# Mutating a minibinder against an archaeal tributyrin esterase

Target, tributyrin esterase from Archaea: MKEYVIDAKDMDSKELNRTIKKQAAFHDKLIINNPESRHNVCAGLTEDICVEINGSAGYFAGTMVNGPKIHVTGNAGWFAGDNMAKGELIIEGTAGDGAGQGIYGGTVIVKGSTGSRTGEIMKGGTVIIGGNSGYMTGLLMMGGKLIILGDVTDDVGESIMRGTIYVLGDVKSLGKNAVMEKTTLKDQKELKEILTKYGFELTDIDYTNFKKIVNMQ

Starting minibinder: MDRLFEEVAAELDRLAEILKELFSDDDDGVEERVDKAEADFDKAVKNNGDVEKVEAVFDEVVEEFFKLL

Predicted complex (target, then binder):
């Protein structure tokens, strides 16, 4: 296993991301120190590697990735994991608006809370939010699974076309074309497998308490 | 569905910007290919407001973008 350490302290976001892209071709793991909320970290990685980011990332962390597993120990900004085709992004802290926007596959996890439009226009894959999610969660969703363990606010599933939104907490209101259904046993089994895989300690969870939101067709 | 077109177009603009940032000094025709793909999307959307067509064209453009990576 070949590891490489990148100290981002004196790099701007462009320098950092070019360095990450370059080194990803030659190593199995990258360790990024001092990210200091730089934007676009790990943009466009296609290598099947691990990246540990020790600190917080800015906007578009893990954008356009197709393969890597990325772990951010701090927070991320807006559009974390945006447009992922394959891979994994795990944010230990909070993220901003648009987490998991437009993903085709892979998994985006924010262990804390997110802002508005979580999972906007996602087409496949899985987005998991450990805390609360804001306004228009799942806006224009076209596929995939969006799992919120906390509360959601107004207009959940606004203009949803396909895919499924699962909410364990409270749902304030549904958006246009969204309807709430009961989970099936298959839903509950899949939720348990996914949440266990990523280390969510949900003692006393009754998986029958998940609300399931889909297109009203 | 005007909102879908706006959100998808904004996403493509942002992805194009990321690609140009990653490859701006190498000039292997990446900027030309990115610009052409966006122009093709704009033309397709201008001629038709069908949701399924917008989804298909969006997918094709994003696939072209991933080929550059």
């Amino acid at each position: 296993m070949k590891e490489y350490v990148i100290d981002a302290k004196d790099m701007d976001s462009k320098e950092l991301n070019r360095t990450i892209k370059k080194q990803a071709a030659f190593h199995d793991k990258l360790i990024i120190n001092n990210p200091e909320s730089r934007h676009n970290v790990c943009a466009g990685l296609t290598e099947d590697i691990c990246v540990e980011i020790n600190g917080s990332a800015g906007y578009f962390a893990g954008t356009m990735v197709n393969g890597p597993k990325i772990h951010v120990t701090g927070n991320a900004g807006w559009f974390a994991g945006d447009n992922m085709a394959k891979g994994e992004l795990i944010i230990e802290g909070t993220a901003g608006d648009g987490a998991g926007q437009g993903i085709y596959g892979g998994t985006v996890i924010v262990k804390g809370s997110t802002g508005s439009r979580t999972g906007e226009i996602m087409k496949g894959g899985t987005v998991i939010i450990g805390g609360n999610s804001g306004y228009m969660t799942g806006l224009l969703m076209m596929g995939g699974k969006l799992i919120i363990l906390g509360d959601v606010t107004d207009d959940v599933g606004e203009s949803i076309m396909r895919g499924t939104i699962y909410v364990l907490g409270d749902v304030k209101s549904l958006g246009k074309n969204a309807v709430m259904e009961k989970t099936t046993l298959k839903d509950q089994k899949e939720l348990k497998e996914i949440l266990t895989k990523y280390g969510f300690e949900l003692t006393d969870i009754d998986y029958t308490n998940f609300k399931k939101i889909v297109n009203m067709q | 569905m005007d909102r879908l077109f706006e959100e998808v177009a904004a996403e493509l603009d942002r992805l194009a910007e990321i690609l140009k940032e990653l490859f701006s000094d190498d000039d292997d025709g990446v900027e030309e290919r990115v610009d052409k793909a966006e122009a093709d999307f704009d033309k397709a959307v201008k001629n038709n407001g069908d949701v399924e067509k917008v989804e298909a064209v969006f997918d094709e453009v994003v696939e072209e973008f991933f080929k550059l990576l």

All structures and binding outcomes here were computed, and none was measured in an experiment.

## The binder's C-terminal end

Round 1 tried L69P, and modeling suggested that the binder lost much of its affinity for the target. L69, the binder's last residue, had rested against target G44 and M64, and with proline there the binder could not be placed reliably. Proline's compact ring probably lacked leucine's reach into this nonpolar patch. The starting design remained the running best.

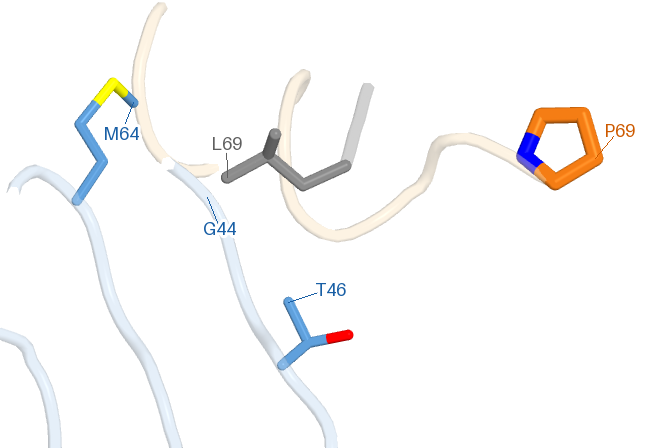
L69P overlaid on the earlier pose near target G44, T46 and M64, with the old side chain in gray, the new one in orange and target residues in blue. The close-ups each come from a single predicted structure, whose polar contacts are dashed; the text goes by what most predictions agree on, which may be fewer bonds.

In round 2's F58Y+L69V variant, the predicted interaction was weakened, and neither mutation was kept. F58 on binder helix 3 had leaned on target K123, but the variant gave no trustworthy pose to compare. Valine is hydrophobic but shorter than leucine, so it may have fallen short of target M64, although the tyrosine could also have contributed.

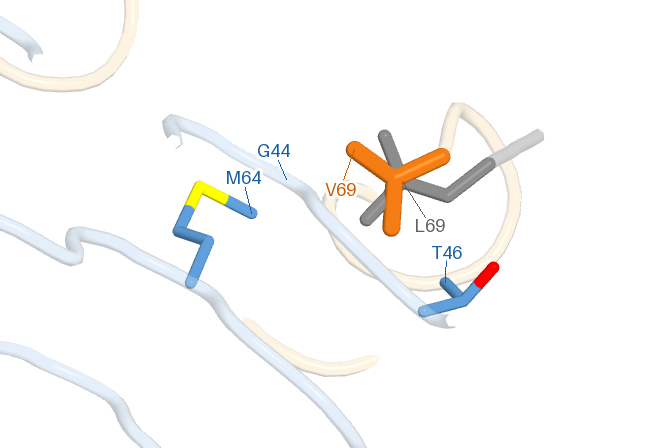
L69V beside target G44, T46 and M64.

Under F66R in round 3, interaction with the target was predicted to be strongly favored. The phenylalanine on binder helix 3 had lain against target M64, N66 and A85. Arginine touched target T46 and N66, and hydrogen-bonded to Y104 and the backbone of M64 and N83. Backbone carbonyls are good partners for arginine's hydrogen-bond donors, which phenylalanine lacks, and this plausibly drove the gain. Elsewhere, binder R3 picked up a salt bridge to target E158. The F66R design became the running best.

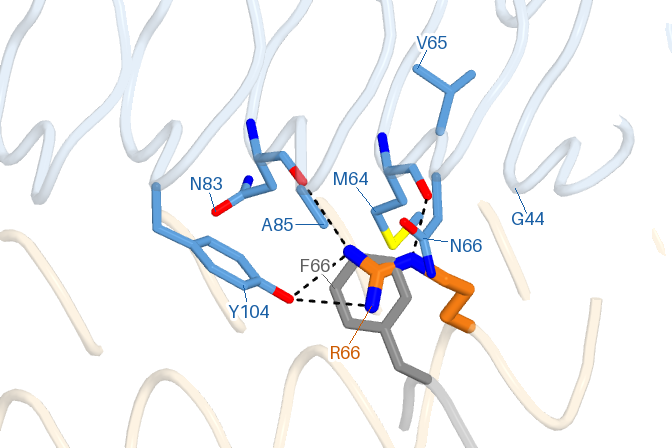
F66R among target M64, N66, N83, A85 and Y104.

## Along helices 1 and 3

In round 4, the L4Y+E21W+L22V+F23Q mutations, all on binder helix 1, severely compromised predicted affinity and were dropped. Binder L4 had nestled among target L140, M142 and M161, whereas tyrosine kept only M142. Binder W21 settled against target S13 and K14, but V22 only grazed K14, where leucine had packed, and Q23 lost phenylalanine's faint touch there. Poorer hydrophobic packing was a plausible cause, though no single mutation could be blamed.

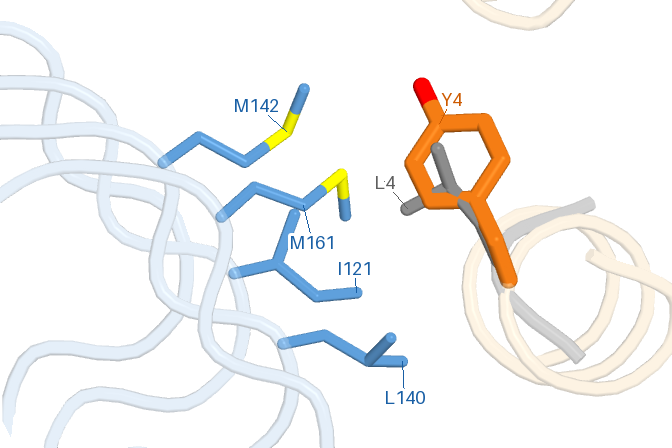
L4Y near target I121, L140, M142 and M161.

For round 5, modeling suggested that, upon L22R+V51L+E55Y+L69S, the binder lost a great deal of affinity, so the running best stood. Binder L22 had contacted target K14, while on helix 3, V51 had met target M161 and E55 had paired with target R162. No dependable pose emerged for the variant. Replacing L69 with a small polar residue was one suspect among several.

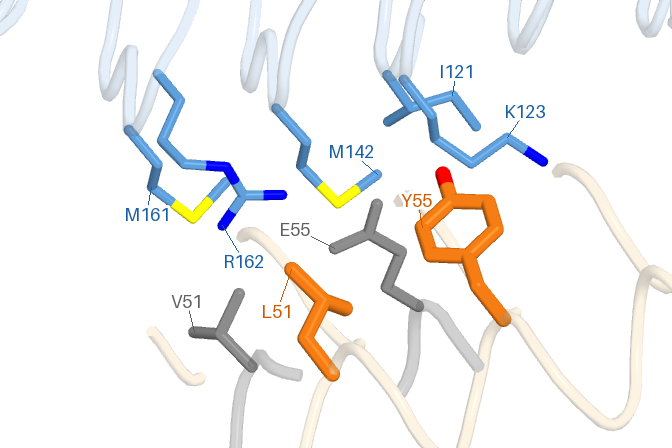
E55Y and V51L overlaid on the earlier pose near target K123, M142, M161 and R162.

In round 6's E55Q variant, the modeled interaction was essentially preserved. Glutamine still lay against target K123 and M142 but gave up the salt bridge to R162, while binder D59 gained a hydrogen bond to target Y104. The charge at position 55 therefore seemed dispensable, as often happens when water competes for an ion pair. With no clear gain, E55 stayed.

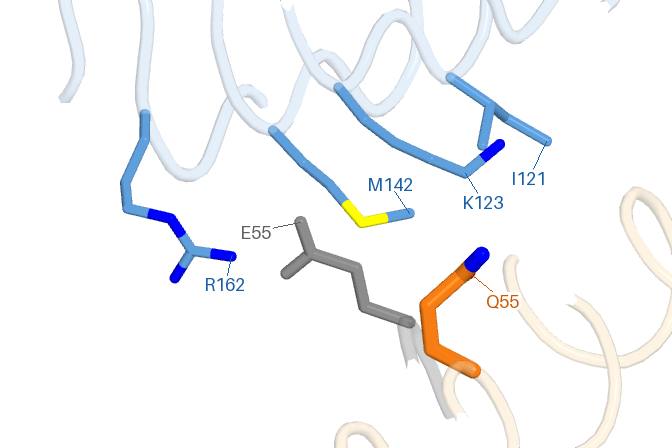
E55Q beside target K123, M142 and R162.

Under E63A+R66Q in round 7, binding was predicted to be disfavored, and the pair was discarded. E63 on binder helix 3 had only brushed target Y104, and alanine made no lasting contact. Glutamine at 66 merely skimmed target M64, losing arginine's hydrogen bonds. It can donate such bonds too, but it is shorter and uncharged, making R66Q the likelier cause.

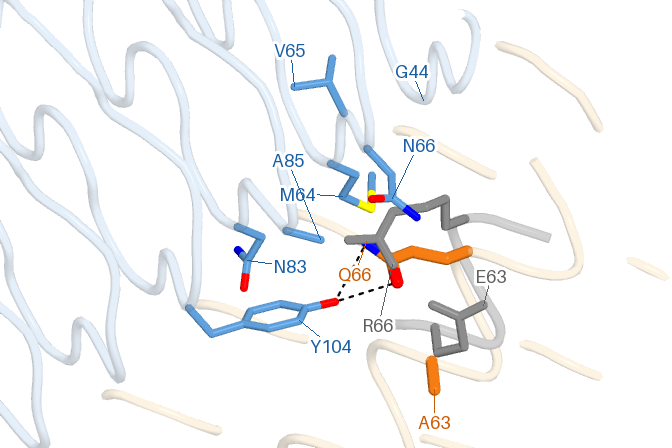
R66Q and E63A near target M64, N66, N83 and Y104.

In round 8, the E11Q mutation left predicted affinity about where it was. E11 on binder helix 1 had hydrogen-bonded to target N83 and Q101 while sitting near the like-charged D82. Glutamine bonded to target D82 and Q101 instead. Relief from repulsion may have been offset by losing the N83 bond and a salt bridge between binder D26 and target K14. The mutation was not carried forward.

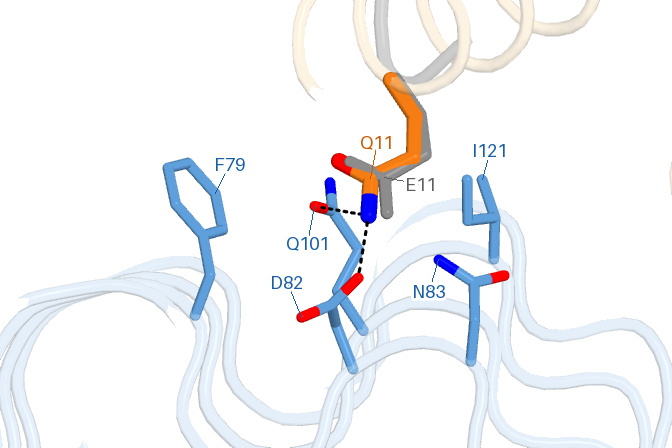
E11Q among target D82, N83, Q101 and I121.

## The two termini

Round 9 tried L69N, and modeling suggested a large loss of affinity, so leucine stayed. In the running best it covered target A43, G44 and M64, whereas the asparagine variant had no convincing bound arrangement. Asparagine is not much smaller than leucine but is polar. Taken with the proline result, this suggested that the patch needed both reach and hydrophobicity.

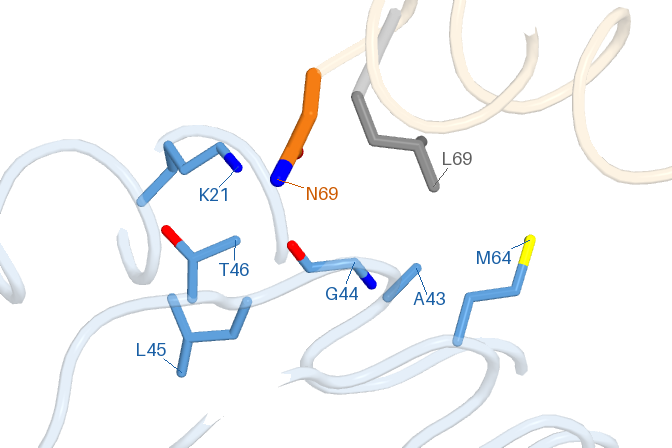
L69N overlaid on the earlier pose near target K21, A43, G44 and M64.

In round 10, the R3L+V8M mutations on binder helix 1 boosted predicted affinity. R3 had stretched across target M136, L139 and L140 and paired with E158, while leucine kept only L140. V8 had hardly reached target I121, whereas the longer methionine lay against target M142. Nonpolar side chains plausibly suited this leucine- and methionine-rich surface well enough to outweigh the lost salt bridge, though neither mutation was tested alone. Both entered the running best.

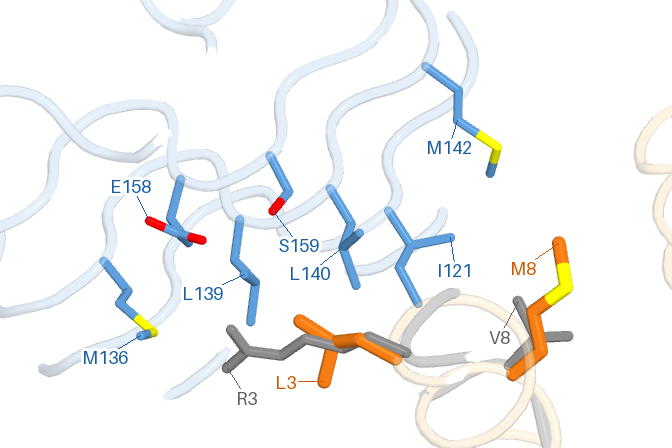
R3L and V8M near target I121, L139, L140, M142 and E158.

## The surface around target M64, N83 and N40

For round 11, modeling suggested that, upon E11S+I18V+F58Y+R66F, the binder roughly retained its affinity. Binder S11 kept a hydrogen bond to target N83 without putting a charge near D82. V18 held target T63 but lost N40 and F60, and binder Y58 touched target K123 more lightly than phenylalanine had. Binder F66 traded the backbone hydrogen bonds for packing on target M64, N66 and A85. Given round 3, the other mutations may have compensated, or arginine may have mattered less in this background. The running best was unchanged.

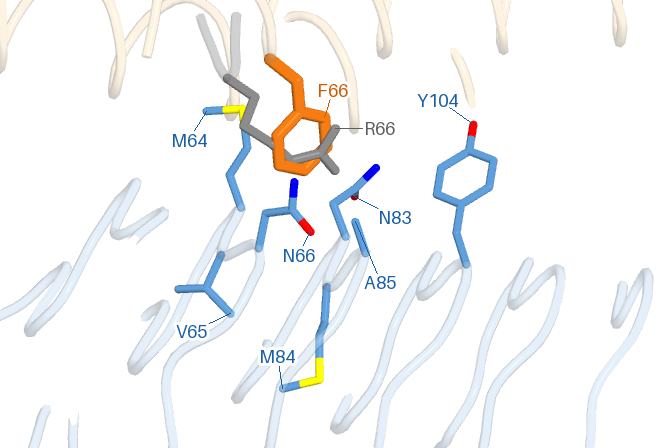
R66F among target M64, N66, N83 and A85.

In round 12's L22D+V62M variant, the computed interaction was weakened, and both mutations were set aside. Binder L22 had rested on target K14 and N17, while aspartate kept K14 and hydrogen-bonded to S13 and N40. On binder helix 3, M62 added target M64 to valine's contact with N83. These gains did not explain the decline. The cost of stripping water from aspartate may have contributed, as may lost packing on target Q101 and T63.

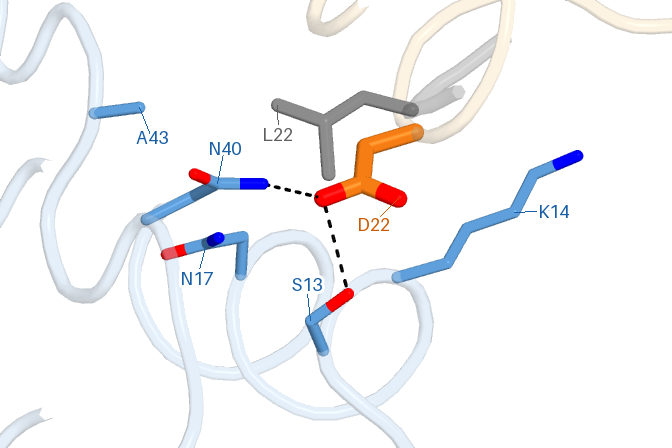
L22D beside target S13, K14, N17 and N40.

Under M8V+E17S+R66F+L69V in round 13, interaction was predicted to be strongly disfavored, and the set was rejected. Binder E17 had made no stable contact, but the other mutations replaced the methionine on target M142, the arginine bonded to the target backbone and the leucine over target A43, G44 and M64. The new pose was too uncertain to interpret, though disturbing several anchors together probably did the damage.

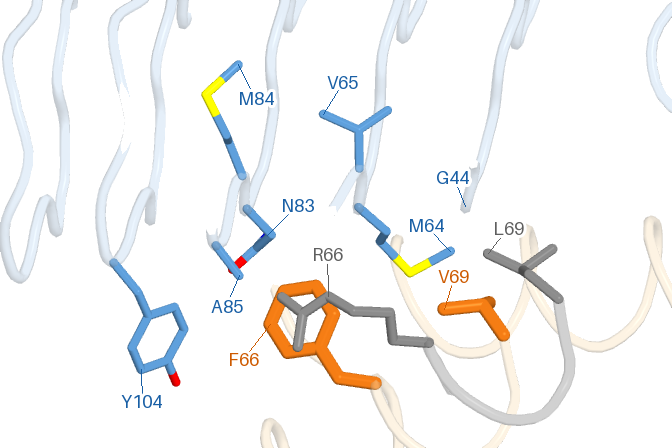
R66F and L69V near target G44, M64, N83 and A85.

In round 14, the E21L+F65E mutations sharply compromised modeled affinity and were not kept. Binder position 21 only grazed target K14 and N40, before and after. F65 on binder helix 3 had lightly touched target M64, and glutamate made no steady contact. Such marginal contacts did not account for the loss, so perhaps F65 had supported the binder's own fold.

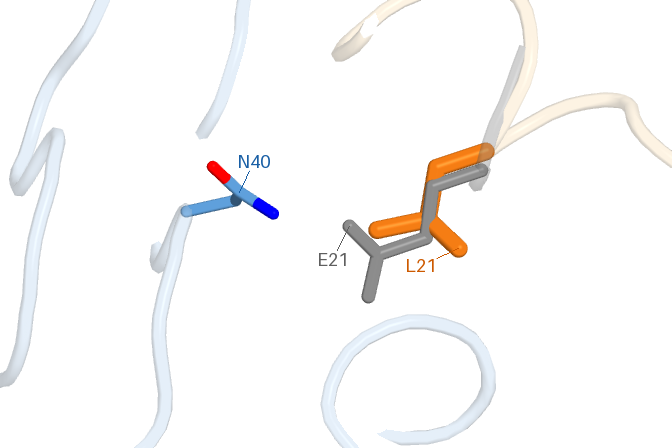
E21L beside target N40.

For round 15, modeling suggested that, upon M8K+L15E+L22D+S24Y, the binder lost much of its affinity, leaving the running best in place. Binder M8, L15 and L22 had packed against target M142, M64 and the K14/N17 pair respectively, while S24 in the binder's loop had skimmed K14. No reliable pose was found. Charging the nonpolar face of helix 1 was the likely problem, since methionine partners cannot compensate for a buried charge.

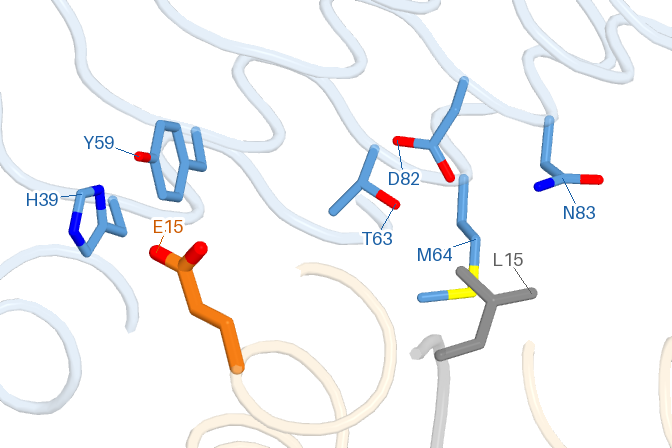
L15E overlaid on the earlier pose near target T63, M64, D82 and N83.

In round 16's E11S+I18V+K46E+E63A variant, the predicted interaction was strengthened. Binder S11 hydrogen-bonded to target Q101, where glutamate had bonded to N83, and removed the negative charge near D82. Binder V18 kept target N40 and F60 but let go of T63. Binder positions 46, on helix 2, and 63 had no persistent target contact before or after, while D59 gained a salt bridge to target K123. Reduced repulsion may have helped, but E11Q had removed the same charge without benefit, so the credit stayed with the whole set. This became the running best.

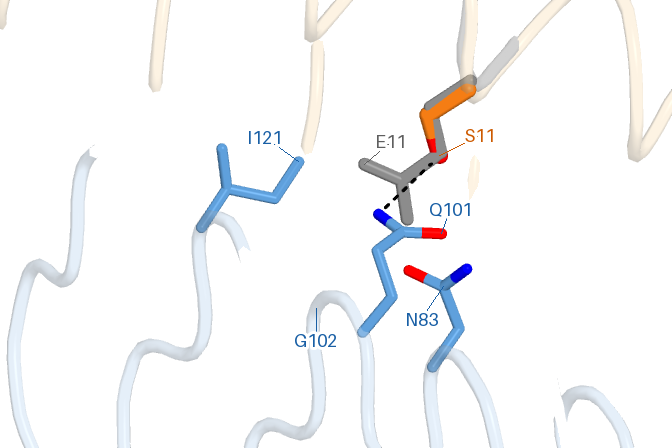
E11S near target N83, Q101, G102 and I121.

Under L19I+E55G+F58H+R66W in round 17, binding was predicted to be heavily disfavored, and none of the mutations was retained. Binder I19 still met target M64, and H58 hydrogen-bonded to target K123, which phenylalanine had only brushed. However, G55 lost the salt bridge to target R162, and W66 lay on target M64 and A85 without arginine's backbone bonds. Earlier variants had tolerated each loss, so tryptophan's bulk or glycine's tendency to loosen a helix may have added to the cost.

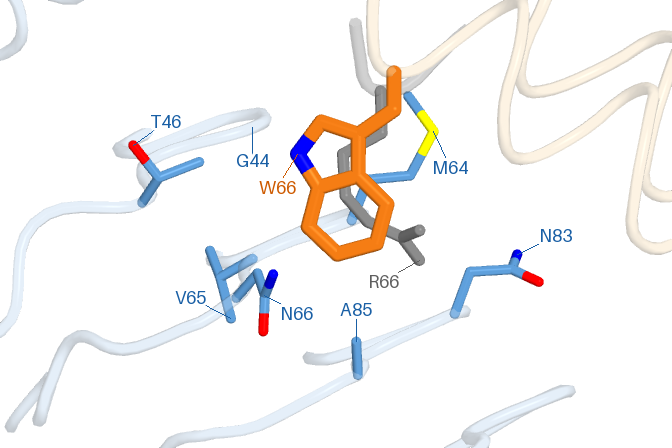
R66W among target M64, N66, N83 and A85.

In round 18, the L15I mutation compromised predicted affinity, so leucine was kept. Isoleucine maintained the contact with target M64 and added N83. Farther along, binder L22 lost target N40, and S24 and D26 lost their links to target K14, while binder D25 paired with target K14 and R18. The local contacts did not explain the decline, but isoleucine's branching next to the backbone may have shifted helix 1 and its loop.

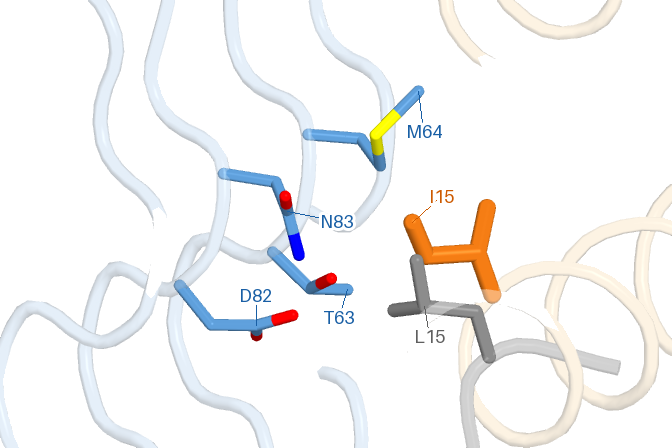
L15I beside target T63, M64, D82 and N83.

## The whole interface

The best design overall came from round 16. It carried R3L+V8M+E11S+I18V+K46E+E63A+F66R and was predicted to bind far better than the start, with a confidently modeled interface.

Final sequence: MDLLFEEMAASLDRLAEVLKELFSDDDDGVEERVDKAEADFDKAVENNGDVEKVEAVFDEVVAEFRKLL

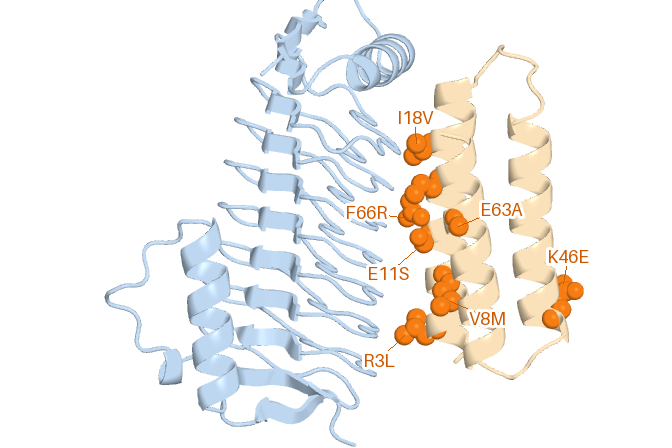
The final complex, with the target in pale blue, the binder in pale orange and side chains that differ from the start as orange spheres.

The predictions favored a binder that surrounded target M64 with leucines at positions 15, 19 and 69. L69 had the strongest support, and at 15 even isoleucine fell short. At binder position 66 they favored arginine, reaching the backbone of target M64 and N83, although phenylalanine was tolerated in one combination.

They also favored nonpolar side chains at binder positions 3, 4 and 8, facing target L140, M142 and M161. A small neutral hydrogen-bonding residue at 11, facing target Q101, and valine at 18, against target N40 and F60, belonged to a favorable set. These preferences all came from combined mutations and were less certain individually. Binder D26, E55 and D59 supplied salt bridges to target K14/R18, R162 and K123 respectively, though glutamine served about as well at 55.

The changes to avoid, by these predictions, were shortening L69 or making it polar and, on the evidence of combinations, charging the nonpolar face of helix 1, putting glutamine or tryptophan at 66, and assuming that lightly contacting binder residues such as E21 and F65 were free to change.